Student: What is the target?

Tutor: A pyridoxamine 5'-phosphate oxidase family protein from Sphingobacterium, possibly just one domain. The site is a largely hydrophobic surface of strands, with neighboring helices and loops.

Student: Here is the target sequence: MDNKYMNKSKVNKLRMMIEDLDIGILCTFSESERFPHSITVRRQELDDDGNLWHLISSESKSFNDLLSNENITLIYTRPRDLQFIRIVGTGELDDNKLRIKKYRNHIDSKLFEKGEGDPKIRVLKLAVRDIQYWKSESRGLIAFLKVLGKAISGRGLDSMN

And the starting 65-residue, three-helix minibinder: SEEKLEKAVKRFIELLKKVAEKDPEKARDYIALLISEIIDSGDGSFDTIYEIVQSVIGRMEKYLN

Predicted starting complex, target first:
């Protein structure tokens, strides 16, 4: 019912659009604000029902937001194509150990120092409700978009020259 | 024009570095805000991007005060 937007055709289209992109900015919002709280996330899975799966820390401000506001946006960039991709949806949190084990080879050791057994690990299920594109009409923005893309990927602001 | 945007982008990056020294997570939040507003605008013109960059610059200046 909630996934009427994500039929088989749309799931296949989304898979093709992001198959080469696994790092994005995941945005959550406090109960009363529209200013985003953001984390860099690595996509663990896009399933056949159109859900995107991630691991996040129970200590993150994004986790705290999701306790009272389920709304999520997830942003990918393709600077060379002058393109942003925004996925809008809702998040559900759990600590399902089988799913954490499934993703064990892609756990961020800097975020989760104890690895698969780290008590801070939470599973985030993003149910997709809308997929939006933005594309610049001007190649004059390429340098700017590349700076933003580097910042999203977590390379630090030092490389934003 | 492209020149005005280039100046605004340089100022934006300068402020982002100052925000990041204070709170790196907040700097990422401002980047996420900027990108979201660009997407919401539905417009890739220099003038629209310039106005959005200037708006976020103003927010960062207020935060750094």
């Amino acid at each position: 019912m909630d996934n009427k937007y994500m039929n088989k055709s749309k799931v296949n289209k989304l898979r093709m659009m992001i198959e080469d992109l696994d790092i994005g900015i995941l945005c959550t919002f406090s109960e009363s604000e529209r200013f985003p709280h953001s984390i860099t996330v690595r996509r663990q899975e896009l399933d056949d029902d159109g859900n995107l799966w991630h691991l996040i820390s129970s200590e993150s401000k994004s986790f705290n937001d999701l306790l009272s506001n389920e709304n999520i946006t997830l942003i990918y960039t393709r600077p060379r194509d002058l393109q942003f991709i925004r996925i809008v949806g809702t998040g559900e949190l759990d600590d399902n150990k089988l799913r954490i084990k499934k993703y064990r080879n892609h756990i961020d050791s800097k975020l989760f120092e104890k690895g698969e057994g780290d008590p801070k690990i939470r599973v985030l299920k993003l149910a997709v409700r809308d997929i939006q594109y933005w594309k610049s009409e001007s190649r004059g923005l390429i340098a700017f978009l590349k700076v933003l893309g580097k910042a999203i990927s977590g390379r630090g602001l030092d490389s934003m020259n | 024009s492209e020149e005005k945007l280039e100046k605004a982008v340089k100022r934006f990056i300068e402020l982002l570095k100052k925000v990041a020294e204070k709170d790196p997570e907040k700097a990422r939040d401002y980047i996420a805000l900027l990108i979201s507003e660009i997407i919401d605008s539905g417009d890739g013109s220099f003038d629209t991007i310039y106005e959005i960059v200037q708006s976020v610059i103003g927010r960062m200046e207020k935060y750094l005060n």

How are mutations to the binder judged?

Tutor: Each design is compared with the baseline, the best so far. All structures and binding changes are computed predictions, not measurements.

Student: F46, in helix 3, rests against target S138, G140 and L141. With F46L, is binding tightened or loosened?

Tutor: Greatly loosened, by the look of the prediction. No reliable pose emerges. Leucine may be too small to replace the ring's broad face.

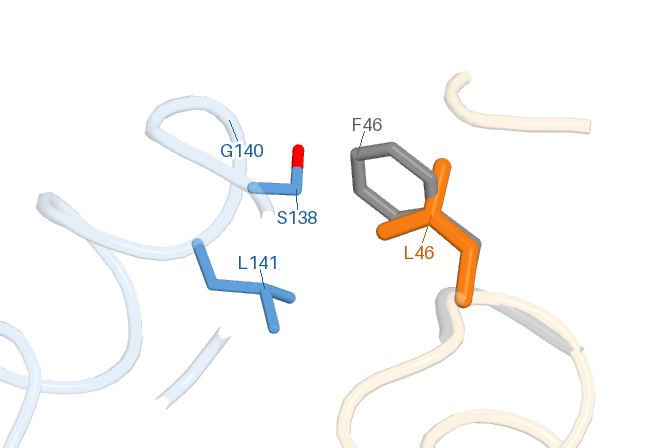
F46L by target S138, G140 and L141, with the old side chain gray, the new orange and target residues blue. Each close-up shows one of several predicted models, with close polar atoms joined by dashes; the text counts only contacts that most of the models share.

Student: Q54, also in helix 3, has no lasting target contact. Is binding impaired by Q54E?

Tutor: No, it's predicted to be preserved. Glutamate makes no lasting contact either, so the charge probably matters little. The baseline stays.

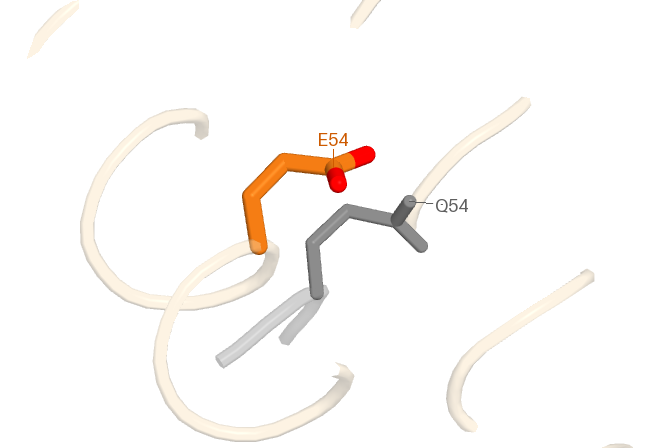
Q54E, with no target residue close enough to draw.

Student: L16 meets target L157, E25 grazes target S38 and K61, and I38 contacts target F84 and W134. After L16M, E25D and I38F, does the binder bind more or less avidly?

Tutor: Far less avidly, the model suggests, with no dependable pose. Phenylalanine might crowd the target's aromatic rings, but the three effects can't be separated.

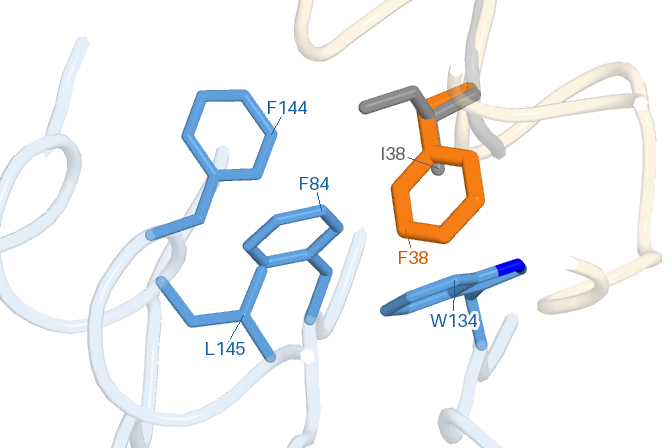
I38F by target F84, W134, F144 and L145.

Student: V9, in helix 1, leans on target F144. Does V9I tighten or loosen binding?

Tutor: It's predicted to tighten it, making this the baseline. Isoleucine still meets F144, perhaps filling the space better, although binder I35 loses target I152.

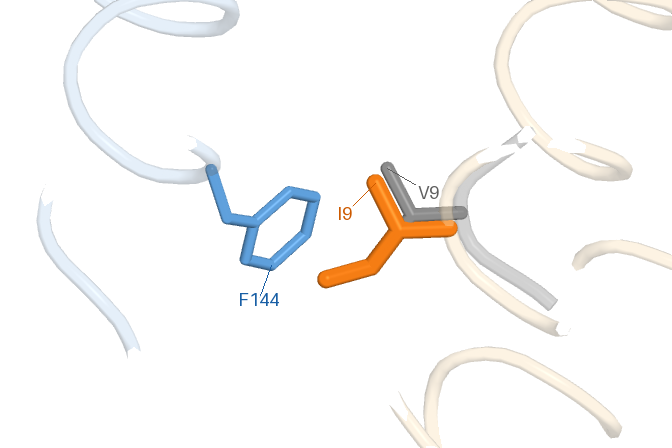
V9I beside target F144.

Student: In this baseline, E25 of helix 2 forms a salt bridge with target K61. Is binding impaired by E25I?

Tutor: Yes, severely, in the prediction. Isoleucine only brushes target H37 and S38, and binder D43 loses its backbone hydrogen bond to target W134. Giving up the charge pair probably contributes.

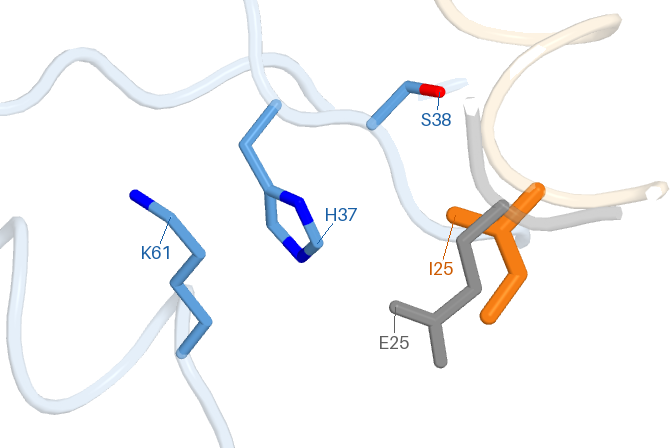
E25I near target H37, S38 and K61.

Student: E2 skims target G140, I9 contacts target F144, and K26 lies against target F35. Is binding more or less avid after E2D, I9V and K26Y?

Tutor: Less avid, as modelled. D2 has no steady contact, while V9 and Y26 keep the same partners. Undoing the earlier gain at position 9 may contribute, but that isn't isolated.

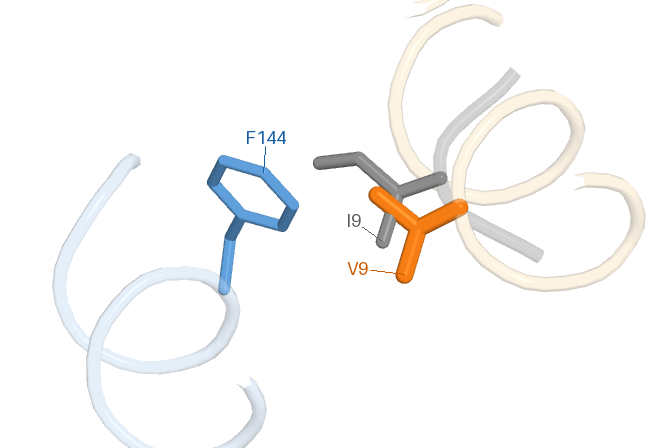
I9V beside target F144.

Student: I39, in helix 2, nestles against target F84, R86 and W134. With I39V, is binding tightened or loosened?

Tutor: Sharply loosened, by the look of the model. Valine keeps all three partners, but one carbon fewer may leave a gap. Binder I49 also loses target L141, while binder S36 gains a hydrogen bond to R86.

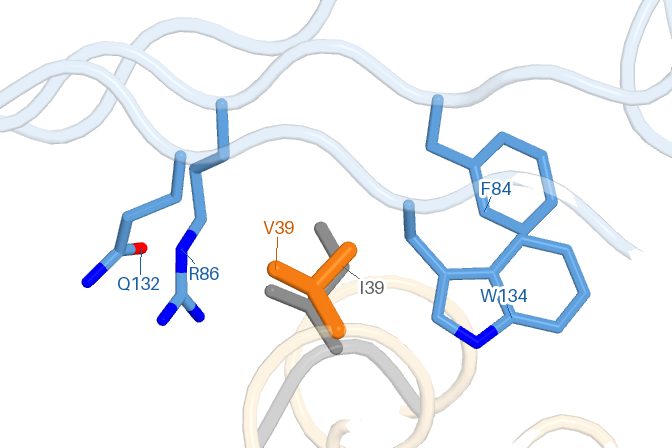
I39V among target F84, R86, Q132 and W134.

Student: S36, in the same helix, makes a backbone hydrogen bond with target R86. Does S36N impair binding?

Tutor: No, predicted binding is preserved. Asparagine keeps that bond and adds another to R86, without evident benefit, so the baseline stays.

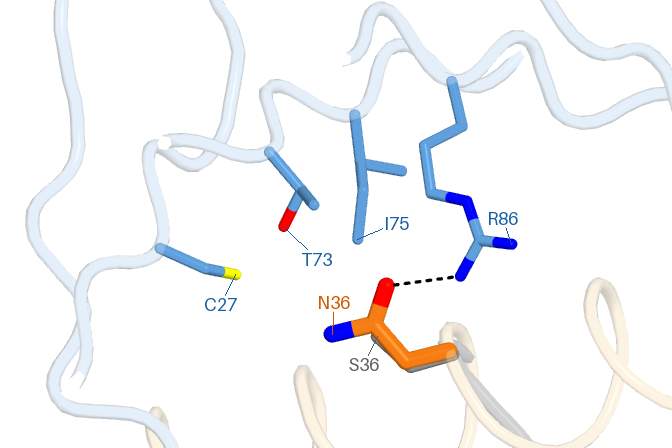
S36N near target C27, T73, I75 and R86.

Student: Back to F46, against target S138, G140 and L141. After F46D, does the binder bind more or less avidly?

Tutor: Much less avidly, the prediction suggests. It adopts a different pose, with aspartate forming a salt bridge to target K146. As with leucine, losing the large ring probably removes an anchor.

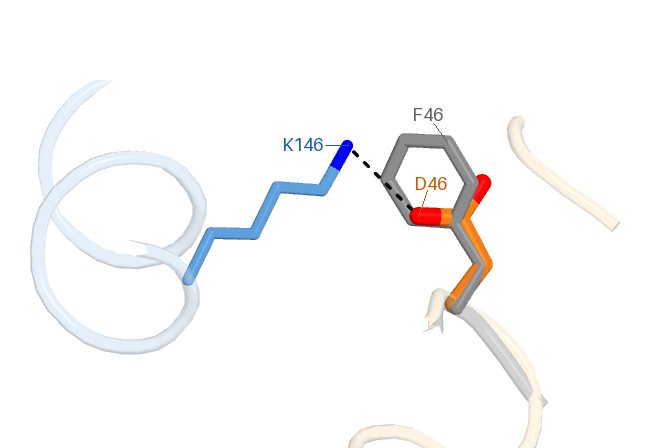
F46D with target K146.

Student: S36 and the loop residue D43 make backbone hydrogen bonds with target R86 and W134 respectively, and I39 contacts both, plus target F84. Do S36K, I39D and D43S tighten or loosen binding?

Tutor: They're predicted to loosen it greatly, leaving no trustworthy pose. Aspartate among aromatic rings and lysine beside arginine are both plausible causes.

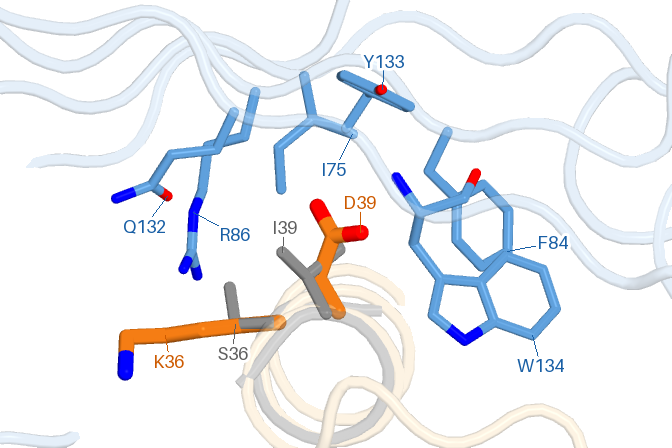
I39D and S36K by target I75, F84, R86, Q132, Y133 and W134.

Student: I9 contacts target F144, P24 has no steady partner, and S36 bonds to target R86. Is binding impaired by I9V, P24K and S36N?

Tutor: Not at all; it's predicted to be enhanced, and all three enter the baseline. V9 keeps F144, K24 grazes target L157, and N36 adds its bond to R86. Binder I35 and I39 gain target I152 and I75 respectively, and binder G44 makes a backbone hydrogen bond to target S136, though binder A20 loses L157. S36N alone was neutral and isoleucine previously beat valine, so P24K may matter, but it is never tested alone.

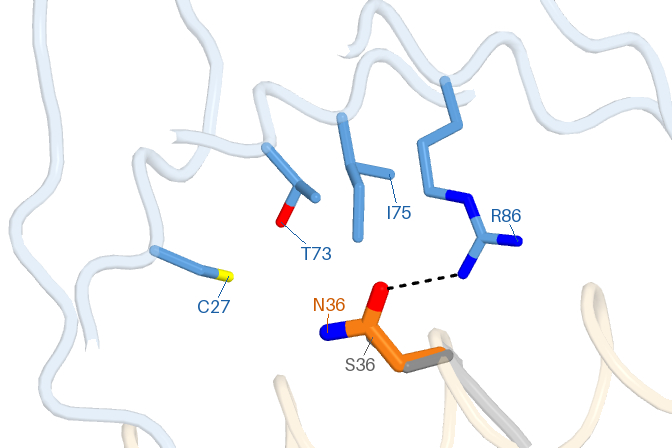
S36N near target C27, T73, I75 and R86.

Student: K24, in helix 2, now just brushes target L157. Is binding more or less avid after K24E?

Tutor: Far less avid, as computed. The binder docks differently, with glutamate against target P79. Nearby target R78 and R80 might attract the reversed charge; the faint original contact explains little.

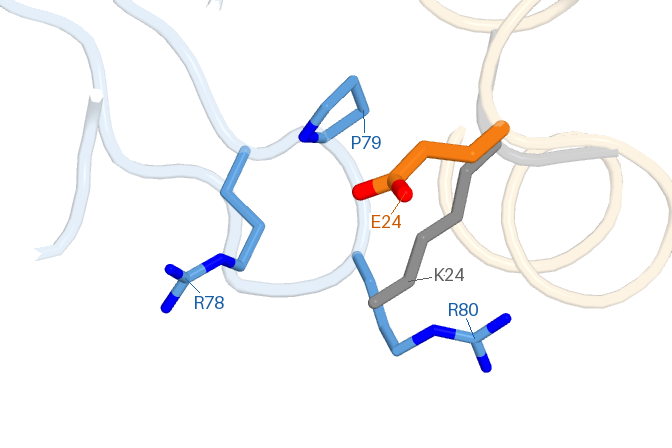
K24E by target R78, P79 and R80.

Student: K17 touches target M160 and hydrogen-bonds to its backbone. I39 contacts target I75, F84, R86 and W134, and I49 meets target L141. With K17I, I39T and I49E, is binding tightened or loosened?

Tutor: Greatly loosened, by the look of the prediction, with no convincing pose. Isoleucine can't make lysine's side-chain bond, and two hydrophobic contacts turn polar. Any of these could contribute.

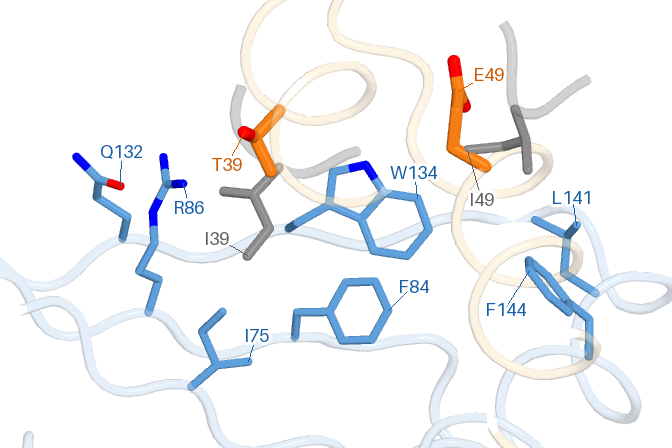
I39T and I49E by target I75, F84, R86, Q132, W134, L141 and F144.

Student: Y30, in helix 2, lies against target F35. Is binding impaired by Y30K?

Tutor: Yes, the model has it impaired. Lysine finds no steady partner, and binder K26 and D29 also lose F35, although binder E25 gains a salt bridge to target K61. The ring pairing probably steadies this loop.

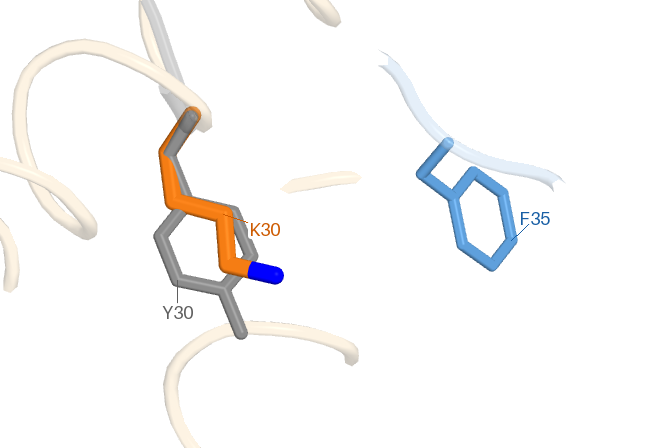
Y30K beside target F35.

Student: Take I39 alone, against target I75, F84, R86 and W134. After I39K, does the binder bind more or less avidly?

Tutor: Much less avidly, it seems from the model, which finds no reliable pose. Lysine would likely bury a positive charge beside R86, in a space that suits isoleucine's shape.

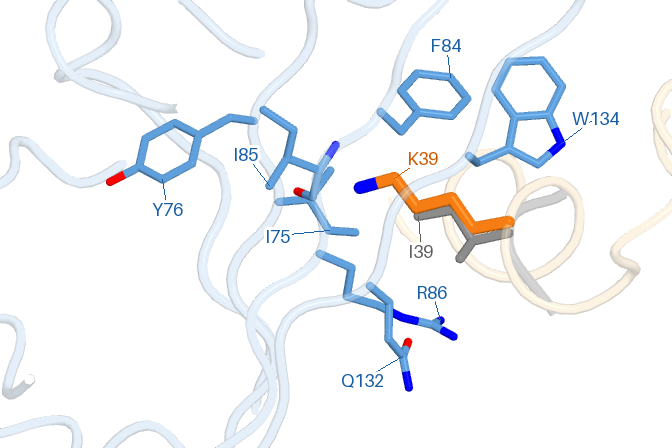
I39K by target I75, Y76, F84, I85, R86, Q132 and W134.

Student: L33, in helix 2, covers target F35 and P36. Does L33K tighten or loosen binding?

Tutor: It loosens predicted binding substantially. Lysine reaches both residues, but binder K26 loses F35 and binder R28 loses target I25. A flexible, charged chain probably covers these nonpolar rings poorly.

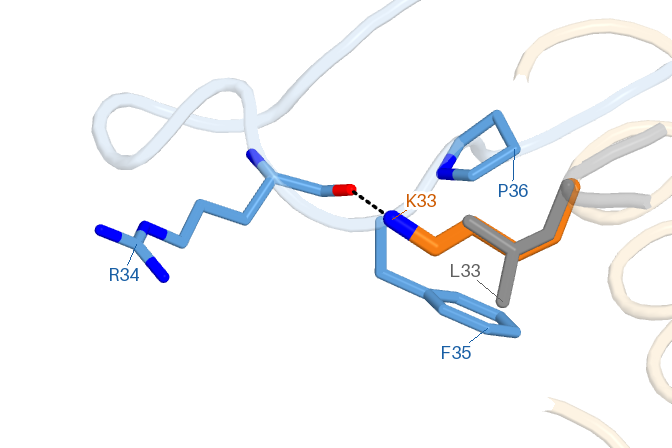
L33K near target R34, F35 and P36.

Student: A27, in the same helix, scarcely reaches target L157. Is binding impaired by A27L?

Tutor: Yes, impaired in the prediction. Leucine makes fuller contact with L157, and binder I31 and I49 gain partners. But binder R28 loses its hydrogen bond to target S38, and binder I35 and I39 lose target I152 and I75. The bulk may nudge helix 2 out of its seat.

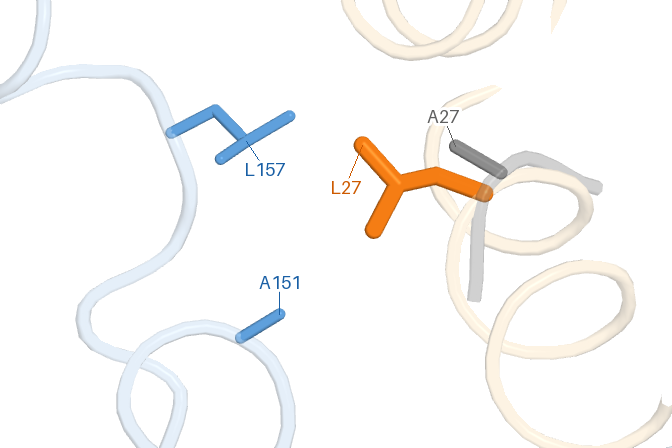
A27L near target A151 and L157.

Student: R28 contacts target I25 and I39, D29 contacts target F35, P36 and H37, and both hydrogen-bond to target S38. The binder's own I39 meets target I75, F84, R86 and W134. Is binding more or less avid after R28Y, D29E and I39L?

Tutor: Far less avid, as modelled, and the pose shifts. Y28 turns to target T40 and A151, E29 only skims the old partners, and L39 keeps just R86 and W134. Losing the S38 bonds and reshaping position 39 may both hurt.

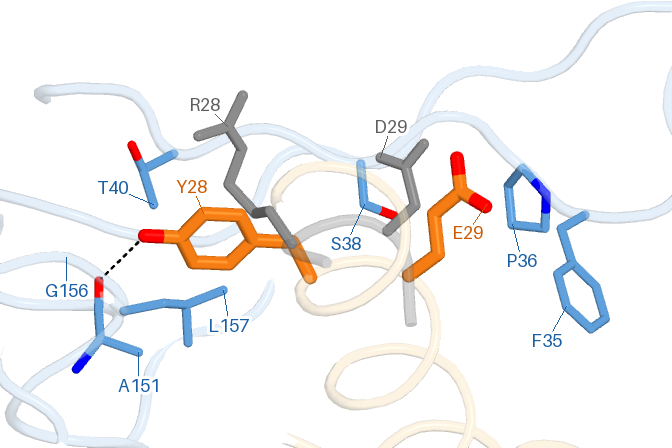
R28Y and D29E by target F35, P36, S38, T40, A151, G156 and L157.

Student: Which design is best overall?

Tutor: The one from I9V, P24K and S36N. Position 9 is back to valine, so only P24K and S36N distinguish it from the start. It is predicted to bind far better, with a confidently modelled interface.

Its sequence is: SEEKLEKAVKRFIELLKKVAEKDKEKARDYIALLINEIIDSGDGSFDTIYEIVQSVIGRMEKYLN

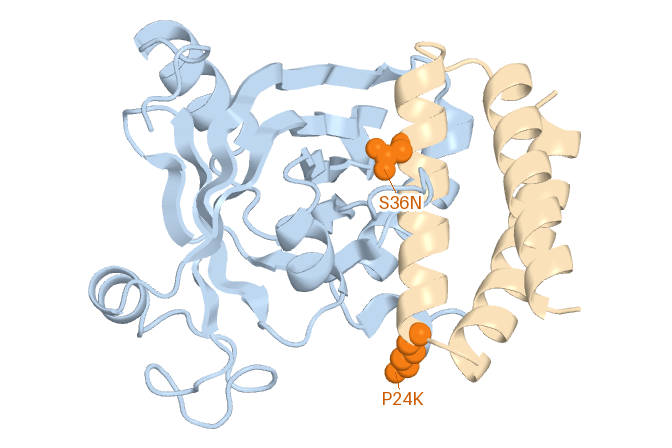
The final complex, with the target pale blue, the binder pale orange and side chains that differ from the start as orange spheres.

Student: What does this target want from a binder?

Tutor: The predictions favor closely fitted hydrophobic side chains: isoleucine at 39 against target I75, F84 and W134, phenylalanine at 46 against target G140 and L141, and leucine at 33 and tyrosine at 30 against target F35. Valine or isoleucine at 9 suits target F144, and position 27 favors alanine over leucine.

Around these, the favored design has binder R28 and D29 hydrogen-bonding to target S38, and binder N36 and D40 engaging target R86, though those roles are less well isolated. Lysine is preferred to glutamate at 24, and glutamate to isoleucine at 25.

The predictions argue against shrinking 39 or 46, putting charges at 30, 33, 39 or 46, and adding bulk for a new contact at the expense of existing ones.